Our target is tRNA-(guanine-N1)-methyltransferase, represented here by this sequence: MSWIDIGHIDEVPLRGARLLKTPMGCIAVFRTAEAEVFAASNSCPHKGGPLSEGIVHGQSVTCPLHNWVFDLNTGEAQGADDGRIETYPLRLEGARILIDASALARRSAA

Our starting design is an 89-residue minibinder: GGHRYNVADKLEPMLPPKLAKRVVKAAKKAAKEAPEGLSEDELAKLMAKRIKKDLKKDIKRVSAAIAGGLAFIKMETKKGQYIAYVSVN

Here is the predicted structure of the unmutated complex.
């Protein structure tokens, strides 16, 4: 599998996010715990709210516009909301964050 | 094999046009000067090295990977962090 180094984990604020601009839009890289990161599309499917500006809690993020909550593992909206965000597999090698290039290639083909 | 790689002209996506053109030029040079028979991983490393060398004033760090006929290039710039891709065959 091909993995691409997208930066150091310390560049991502704890319980915050960092943006990565891509051909498929911005990807938000969330740091949910000291050594735990998730990547998902930055645009909330409801009205396009910037998820990177949302509240990170547990392994979820709450969109700042209308408080839709997404599970960062699955990309699925929680509770009564109905929606999904694209997620991208990440891996940590030491403090370096790697993103799955095959997942990026699949999204590019869509 | 003795496969040689061809790099397309168009870099996707949202990079400033001047930077995009220089990135593609460096990627093409890496592919053109690469020995025959390199693996995709080896080519990706050469591309990243050449891009970093040629654009060192504008790009702080470069990583690359090839998947699905695309070379994904992650670049750290003063204006942000970008992943772009170019077709490779």
């Amino acid at each position: 599998m091909s993995w691409i180094d997208i930066g150091h984990i310390d560049e991502v604020p704890l319980r915050g996010a960092r943006l990565l601009k891509t051909p498929m839009g911005c990807i938000a890289v969330f740091r949910t715990a000291e050594a735990e990161v998730f990547a998902a599309s930055n645009s909330c499917p409801h009205k396009g709210g910037p998820l990177s500006e949302g509240i990170v809690h547990g392994q979820s993020v709450t969109c700042p516009l209308h408080n839709w909550v997404f599970d960062l593992n699955t990309g699925e909206a929680q509770g009564a909301d109905d929606g999904r965000i694209e997620t991208y597999p990440l891996r940590l090698e030491g403090a370096r964050i790697l993103i799955d290039a095959s997942a990026l290639a699949r999204r590019s083909a869509a | 094999g003795g496969h040689r790689y061809n790099v397309a002209d168009k870099l996707e996506p949202m990079l400033p046009p001047k930077l995009a053109k220089r990135v593609v030029k460096a990627a093409k040079k890496a592919a053109k000067e690469a020995p025959e028979g390199l693996s995709e991983d080896e080519l990706a490393k050469l591309m990243a090295k050449r891009i970093k060398k040629d654009l060192k004033k504008d790009i702080k760090r470069v990583s690359a990977a090839i998947a699905g006929g695309l070379a994904f290039i992650k670049m750290e710039t003063k204006k942000g962090q970008y992943i772009a891709y170019v077709s490779v065959n």

The site takes in one target strand around Ile4, Asp5 and Ile6, another at Leu20 and Lys21, the loop at Pro23, and a helix bearing Ala101, Leu104, Ala105 and Ser108. The binder meets this largely hydrophobic surface mainly with three strands. Every structure and outcome we discuss is a computed picture of the interface, and none is a laboratory measurement. Each variant is made from, and compared with, the best design so far, which we call the template.

## Lys74Phe

We begin on the binder's second strand with Lys74Phe, which scores far above the starting design. The lysine lies against target Ile4, Ile6 and Leu20 and hydrogen bonds to the backbone of Ile6. Phenylalanine keeps only the Ile6 and Leu20 contacts, but a ring probably suits this greasy patch better than a charge does. Among other shifts, binder Arg61 gains a salt bridge to target Glu11. This variant becomes the template.

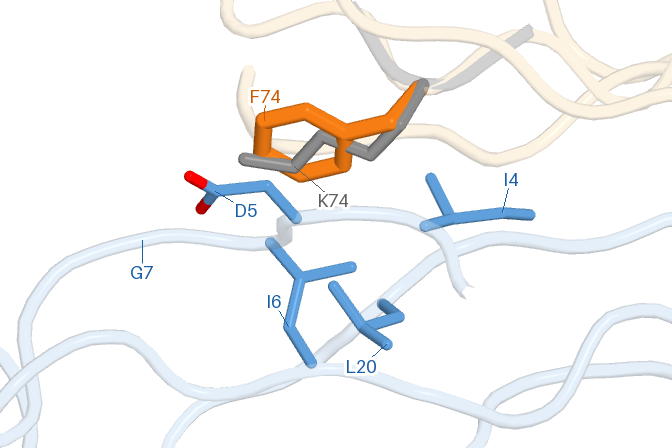
Lys74Phe is shown with the old side chain in gray, the new one in orange, and target residues including Ile4, Ile6 and Leu20 in blue. Throughout, dashed lines are the polar contacts of just the one model drawn; the description keeps to bonds found in a majority of the models.

## Asp41Pro

Asp41Pro, in the binder's second helix, scores about level with the template. The aspartate only grazes target Ser2, and proline only grazes target Met1, so little seems to be at stake. We keep the template.

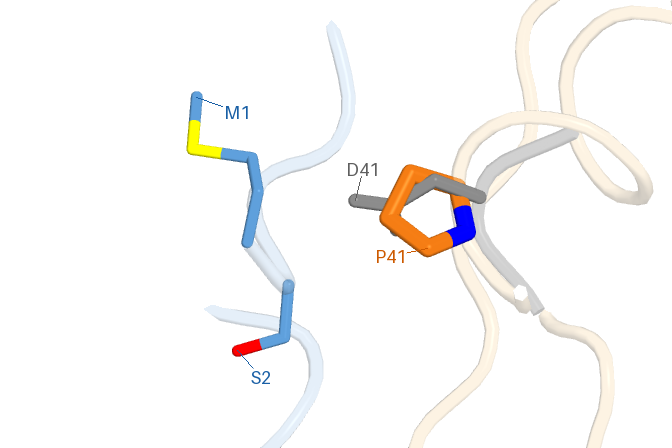
Asp41Pro is shown beside target Met1 and Ser2.

## Asp41Ala

With Asp41Ala, predicted affinity is essentially unchanged. The faint touch on target Ser2 goes, and alanine finds no lasting partner. Together, the two replacements suggest that this position contributes little to the interface, and Asp41 stays.

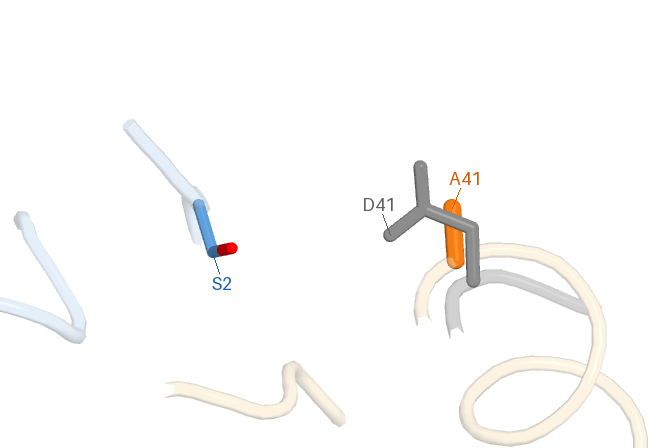
Asp41Ala is shown beside target Ser2.

## Phe72Arg

Back on the second strand, Phe72Arg is strongly disfavored by the calculation. Phenylalanine rests against target Ile4, Leu104 and Ala105, linking a strand to the helix. The arginine variant cannot be placed reliably on the target, so we have no new contacts to read. Presumably a charged group is a poor match for these nonpolar neighbors.

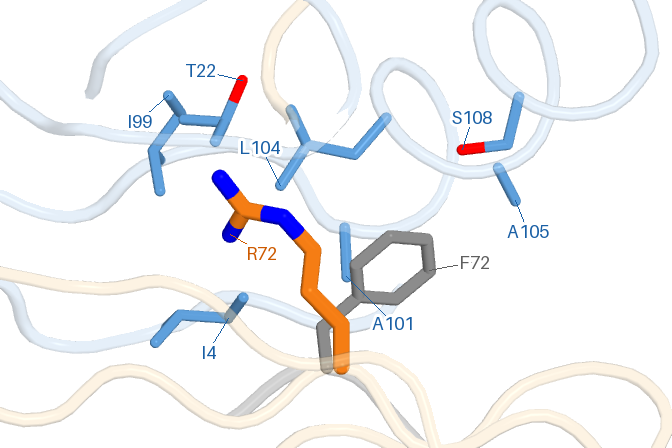
Phe72Arg is overlaid on the template's pose, near target Ile4, Leu104 and Ala105.

## Ile83His

Ile83His, on the third strand, scores far below the template. Isoleucine has two jobs here: its backbone hydrogen bonds with that of target Lys21, and its side chain meets target Leu104. With histidine, the calculation finds no trustworthy arrangement of the complex. A likely reason is that isoleucine is both more hydrophobic and better suited to a strand.

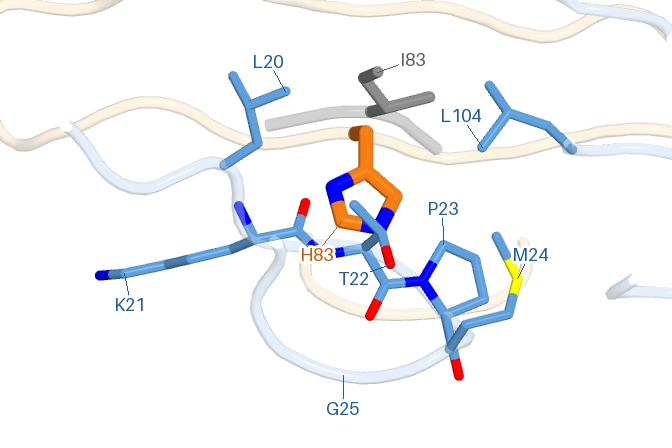
Ile83His is overlaid on the template's pose, near target Leu20, Lys21, Thr22 and Leu104.

## Ala64Asp

On the first strand, Ala64Asp is expected to reduce affinity. Either residue merely brushes target Ile4, so direct contact explains little. Farther away, binder Lys79 loses a backbone hydrogen bond to target Lys21, and binder Glu76 comes near the like charge of target Glu11. Those shifts may contribute, and we keep alanine.

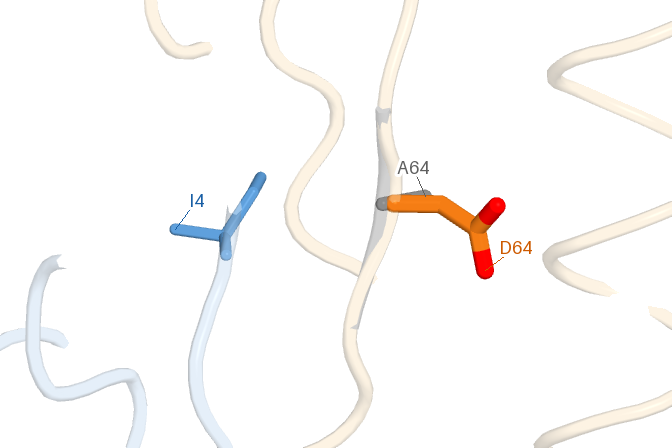
Ala64Asp is shown beside target Ile4.

## Leu70Lys

The calculation favors Leu70Lys, on the second strand. Leucine hardly reaches target Ser108, whereas lysine lies against it and forms a hydrogen bond. A long, flexible chain with a polar tip plausibly makes a better partner for serine. Elsewhere, binder Gln81 gains a hydrogen bond to target Arg18, while the bond from binder Lys79 to target Lys21 drops out. The template now carries Phe74 and Lys70.

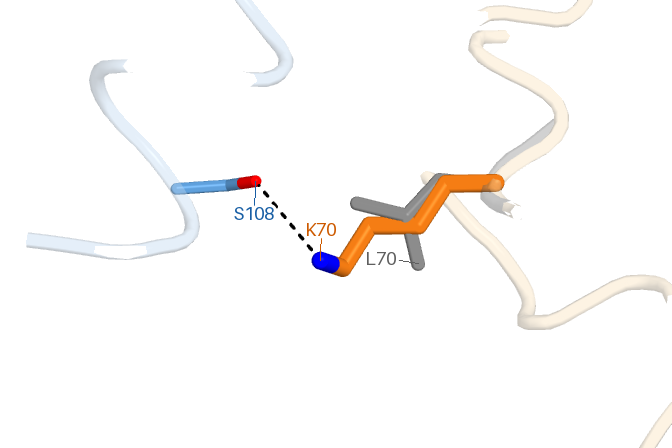
Leu70Lys is shown beside target Ser108.

## Ala65Glu

Ala65Glu, on the first strand, scores below this template. Alanine sits against target Ser2 and Ile4, and glutamate keeps both while also reaching Trp3. Notice that the added contact does not pay off. The cost could lie in charge or in bulk, which this variant alone cannot separate.

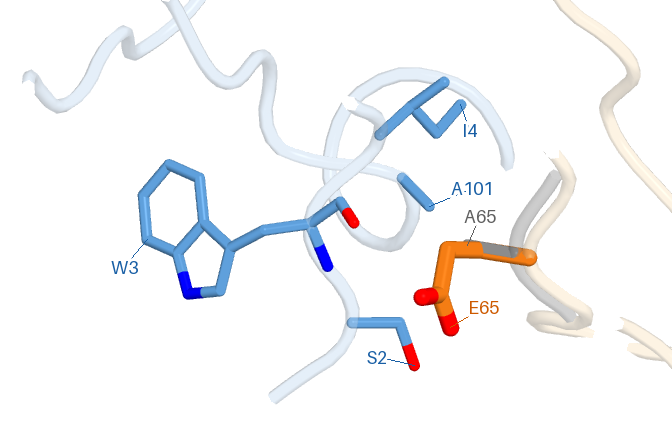
Ala65Glu is shown with target Ser2, Trp3, Ile4 and Ala101.

## Phe72His

Phe72His is predicted to reduce affinity. Histidine preserves the contacts with target Leu104 and Ala105 and adds Ile4, although binder Lys70 no longer nestles against target Ser108. Recall the larger penalty for arginine here. A ring seems to preserve the fit, but this surface apparently prefers a nonpolar one, so Phe72 stays.

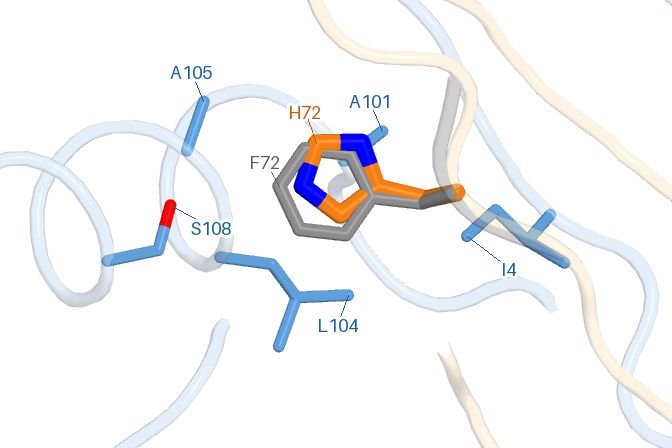
Phe72His is shown with target Ile4, Leu104, Ala105 and Ser108.

## Lys70Phe

Lys70Phe falls far below the template. The lysine's hydrogen bond and close contact with target Ser108 both disappear, and the ring settles on nothing in the target. Binder Gln81 also loses its bond to target Arg18. With both leucine and phenylalanine trailing lysine, we can infer that hydrophobic bulk is no substitute for a polar contact here.

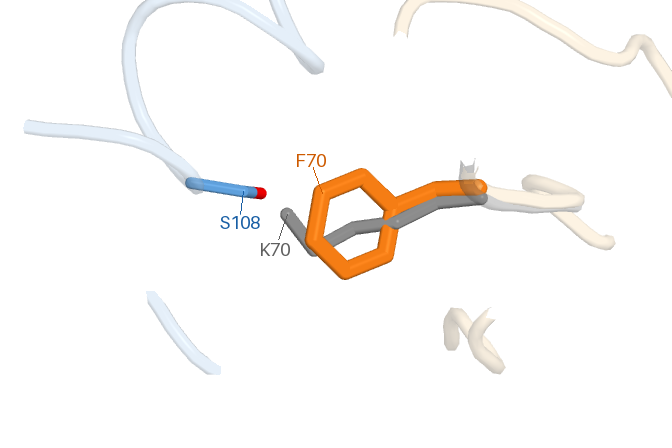
Lys70Phe is shown beside target Ser108.

## Phe74Leu

Phe74Leu is disfavored by the calculation. Phenylalanine spans target Ile6 and Leu20, while leucine touches Ile4 and Ile6 and gives up Leu20. New polar contacts, including a salt bridge from binder Glu76 to target Arg18, do not make up the difference. Lysine reaches Leu20 but is charged, so phenylalanine may lead because it combines reach with nonpolar character.

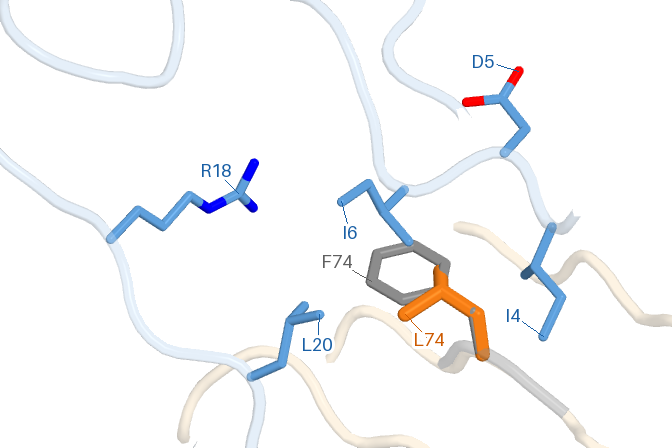
Phe74Leu is shown with target Ile4, Ile6, Arg18 and Leu20.

## Ala65Leu

Ala65Leu is expected to lower affinity. Like glutamate, leucine adds target Trp3 to the Ser2 and Ile4 contacts. Meanwhile, binder Ile66 loses its backbone hydrogen bond to target Ser2, and binder Ala67 parts from target Ala101. Since a charged and a nonpolar replacement both fall short, size looks like the shared problem.

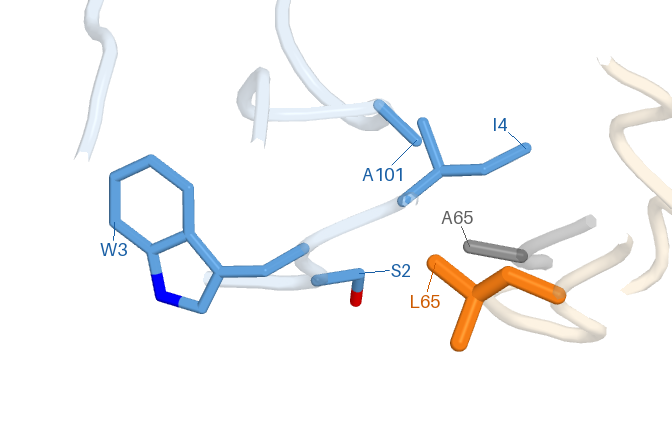
Ala65Leu is shown with target Ser2, Trp3, Ile4 and Ala101.

## Ala64Trp

For Ala64Trp, the calculation predicts a large loss of affinity. Tryptophan, like alanine, only skims target Trp3 and Ile4. Elsewhere the changes are mixed: binder Arg61 gains a salt bridge to target Asp5, for example, while binder Glu76 nears target Glu11. These contacts do not account for so large a drop.

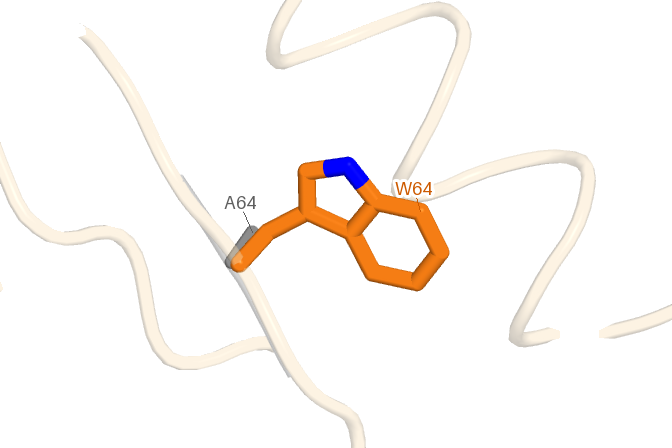
Ala64Trp is shown with no target residue close enough to draw.

## Pro13Ala

Pro13Ala, in a binder loop, scores above the template. Proline has no persistent target contact in that design, and alanine just brushes target Pro23. So light a touch hardly explains the gain, though removing proline's backbone constraint may let the loop settle more comfortably. Ala13 joins Phe74 and Lys70 in the template.

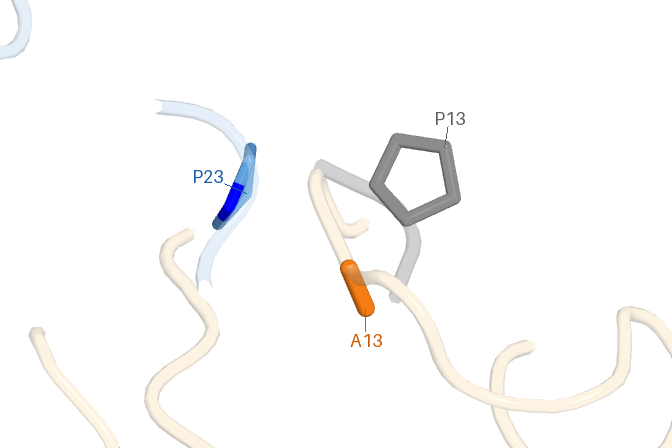
Pro13Ala is shown beside target Pro23.

## Glu12Tyr

Next door, Glu12Tyr is neither favored nor disfavored. Glutamate and tyrosine both lean on target Pro23, which suggests that this contact tolerates quite different chemistry. The template keeps Glu12.

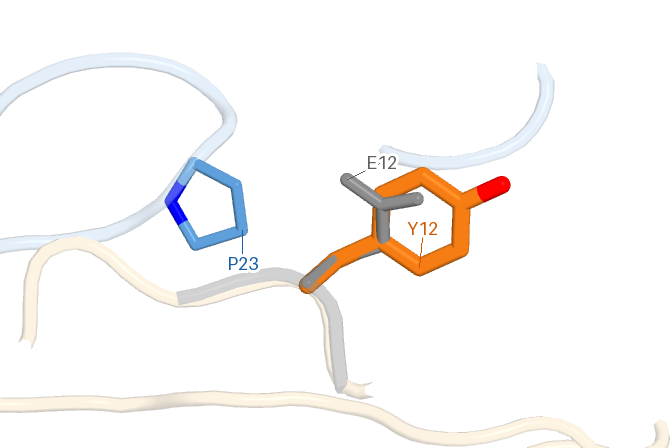
Glu12Tyr is shown beside target Pro23.

## Ala67Val

Ala67Val, on the first strand, scores about the same as the template. Valine extends alanine's contact with target Ala101 to Ser102 and Ala105. However, binder Ile66 loses its backbone hydrogen bond to target Ser2, and binder Lys70 sits less closely against target Ser108. The gains and losses may cancel, and we retain alanine.

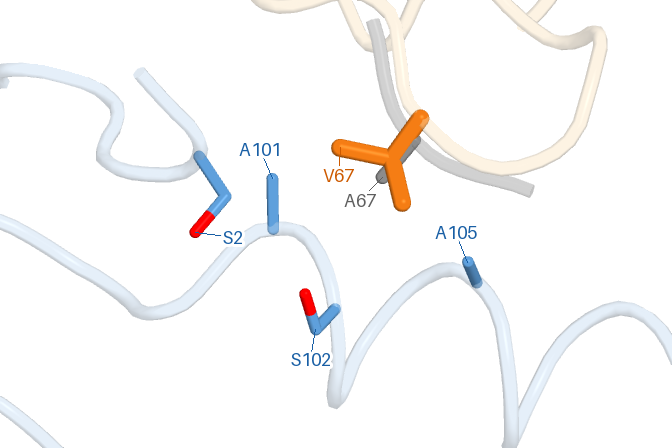
Ala67Val is shown with target Ser2, Ala101, Ser102 and Ala105.

## What the predictions favor

The best design of the series carries Pro13Ala, Leu70Lys and Lys74Phe. It scores far above the start, and its interface is predicted with confidence.

Here is its sequence: GGHRYNVADKLEAMLPPKLAKRVVKAAKKAAKEAPEGLSEDELAKLMAKRIKKDLKKDIKRVSAAIAGGKAFIFMETKKGQYIAYVSVN

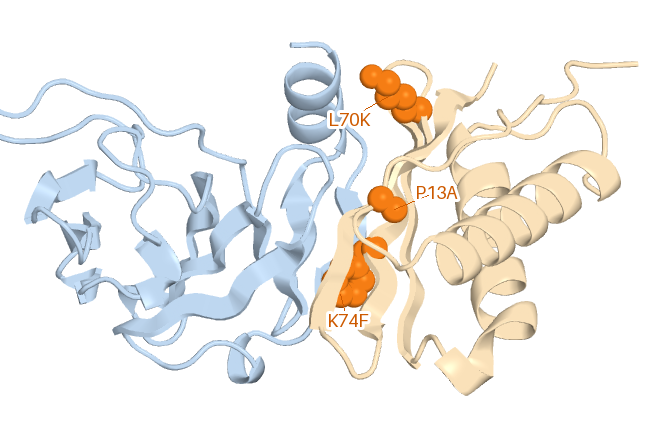
The whole complex is shown with the target in pale blue, the binder in pale orange, and side chains that differ from the start as orange spheres.

So what does this target want from a binder? The predictions favor a hydrophobic center, with binder Phe74 across target Ile6 and Leu20, binder Phe72 against target Leu104 and Ala105, and binder Ile83 on target Leu104. Around that center, hydrogen bonds involving the backbone tie binder Ser63 to target Asp5, binder Ile66 to target Ser2, and binder Gln81 and Ile83 to target Lys21.

At binder position 70, the predictions favor a long polar side chain, lysine, that can hydrogen bond to target Ser108. They prefer small alanines at binder positions 64 and 65, and alanine over proline at 13, while positions 12, 41 and 67 are indifferent to the replacements tried. They argue against charged or polar groups in the center, a smaller side chain at 74, hydrophobic bulk at 70, and added size or negative charge at 64 and 65, even when the larger residue touches more of the target.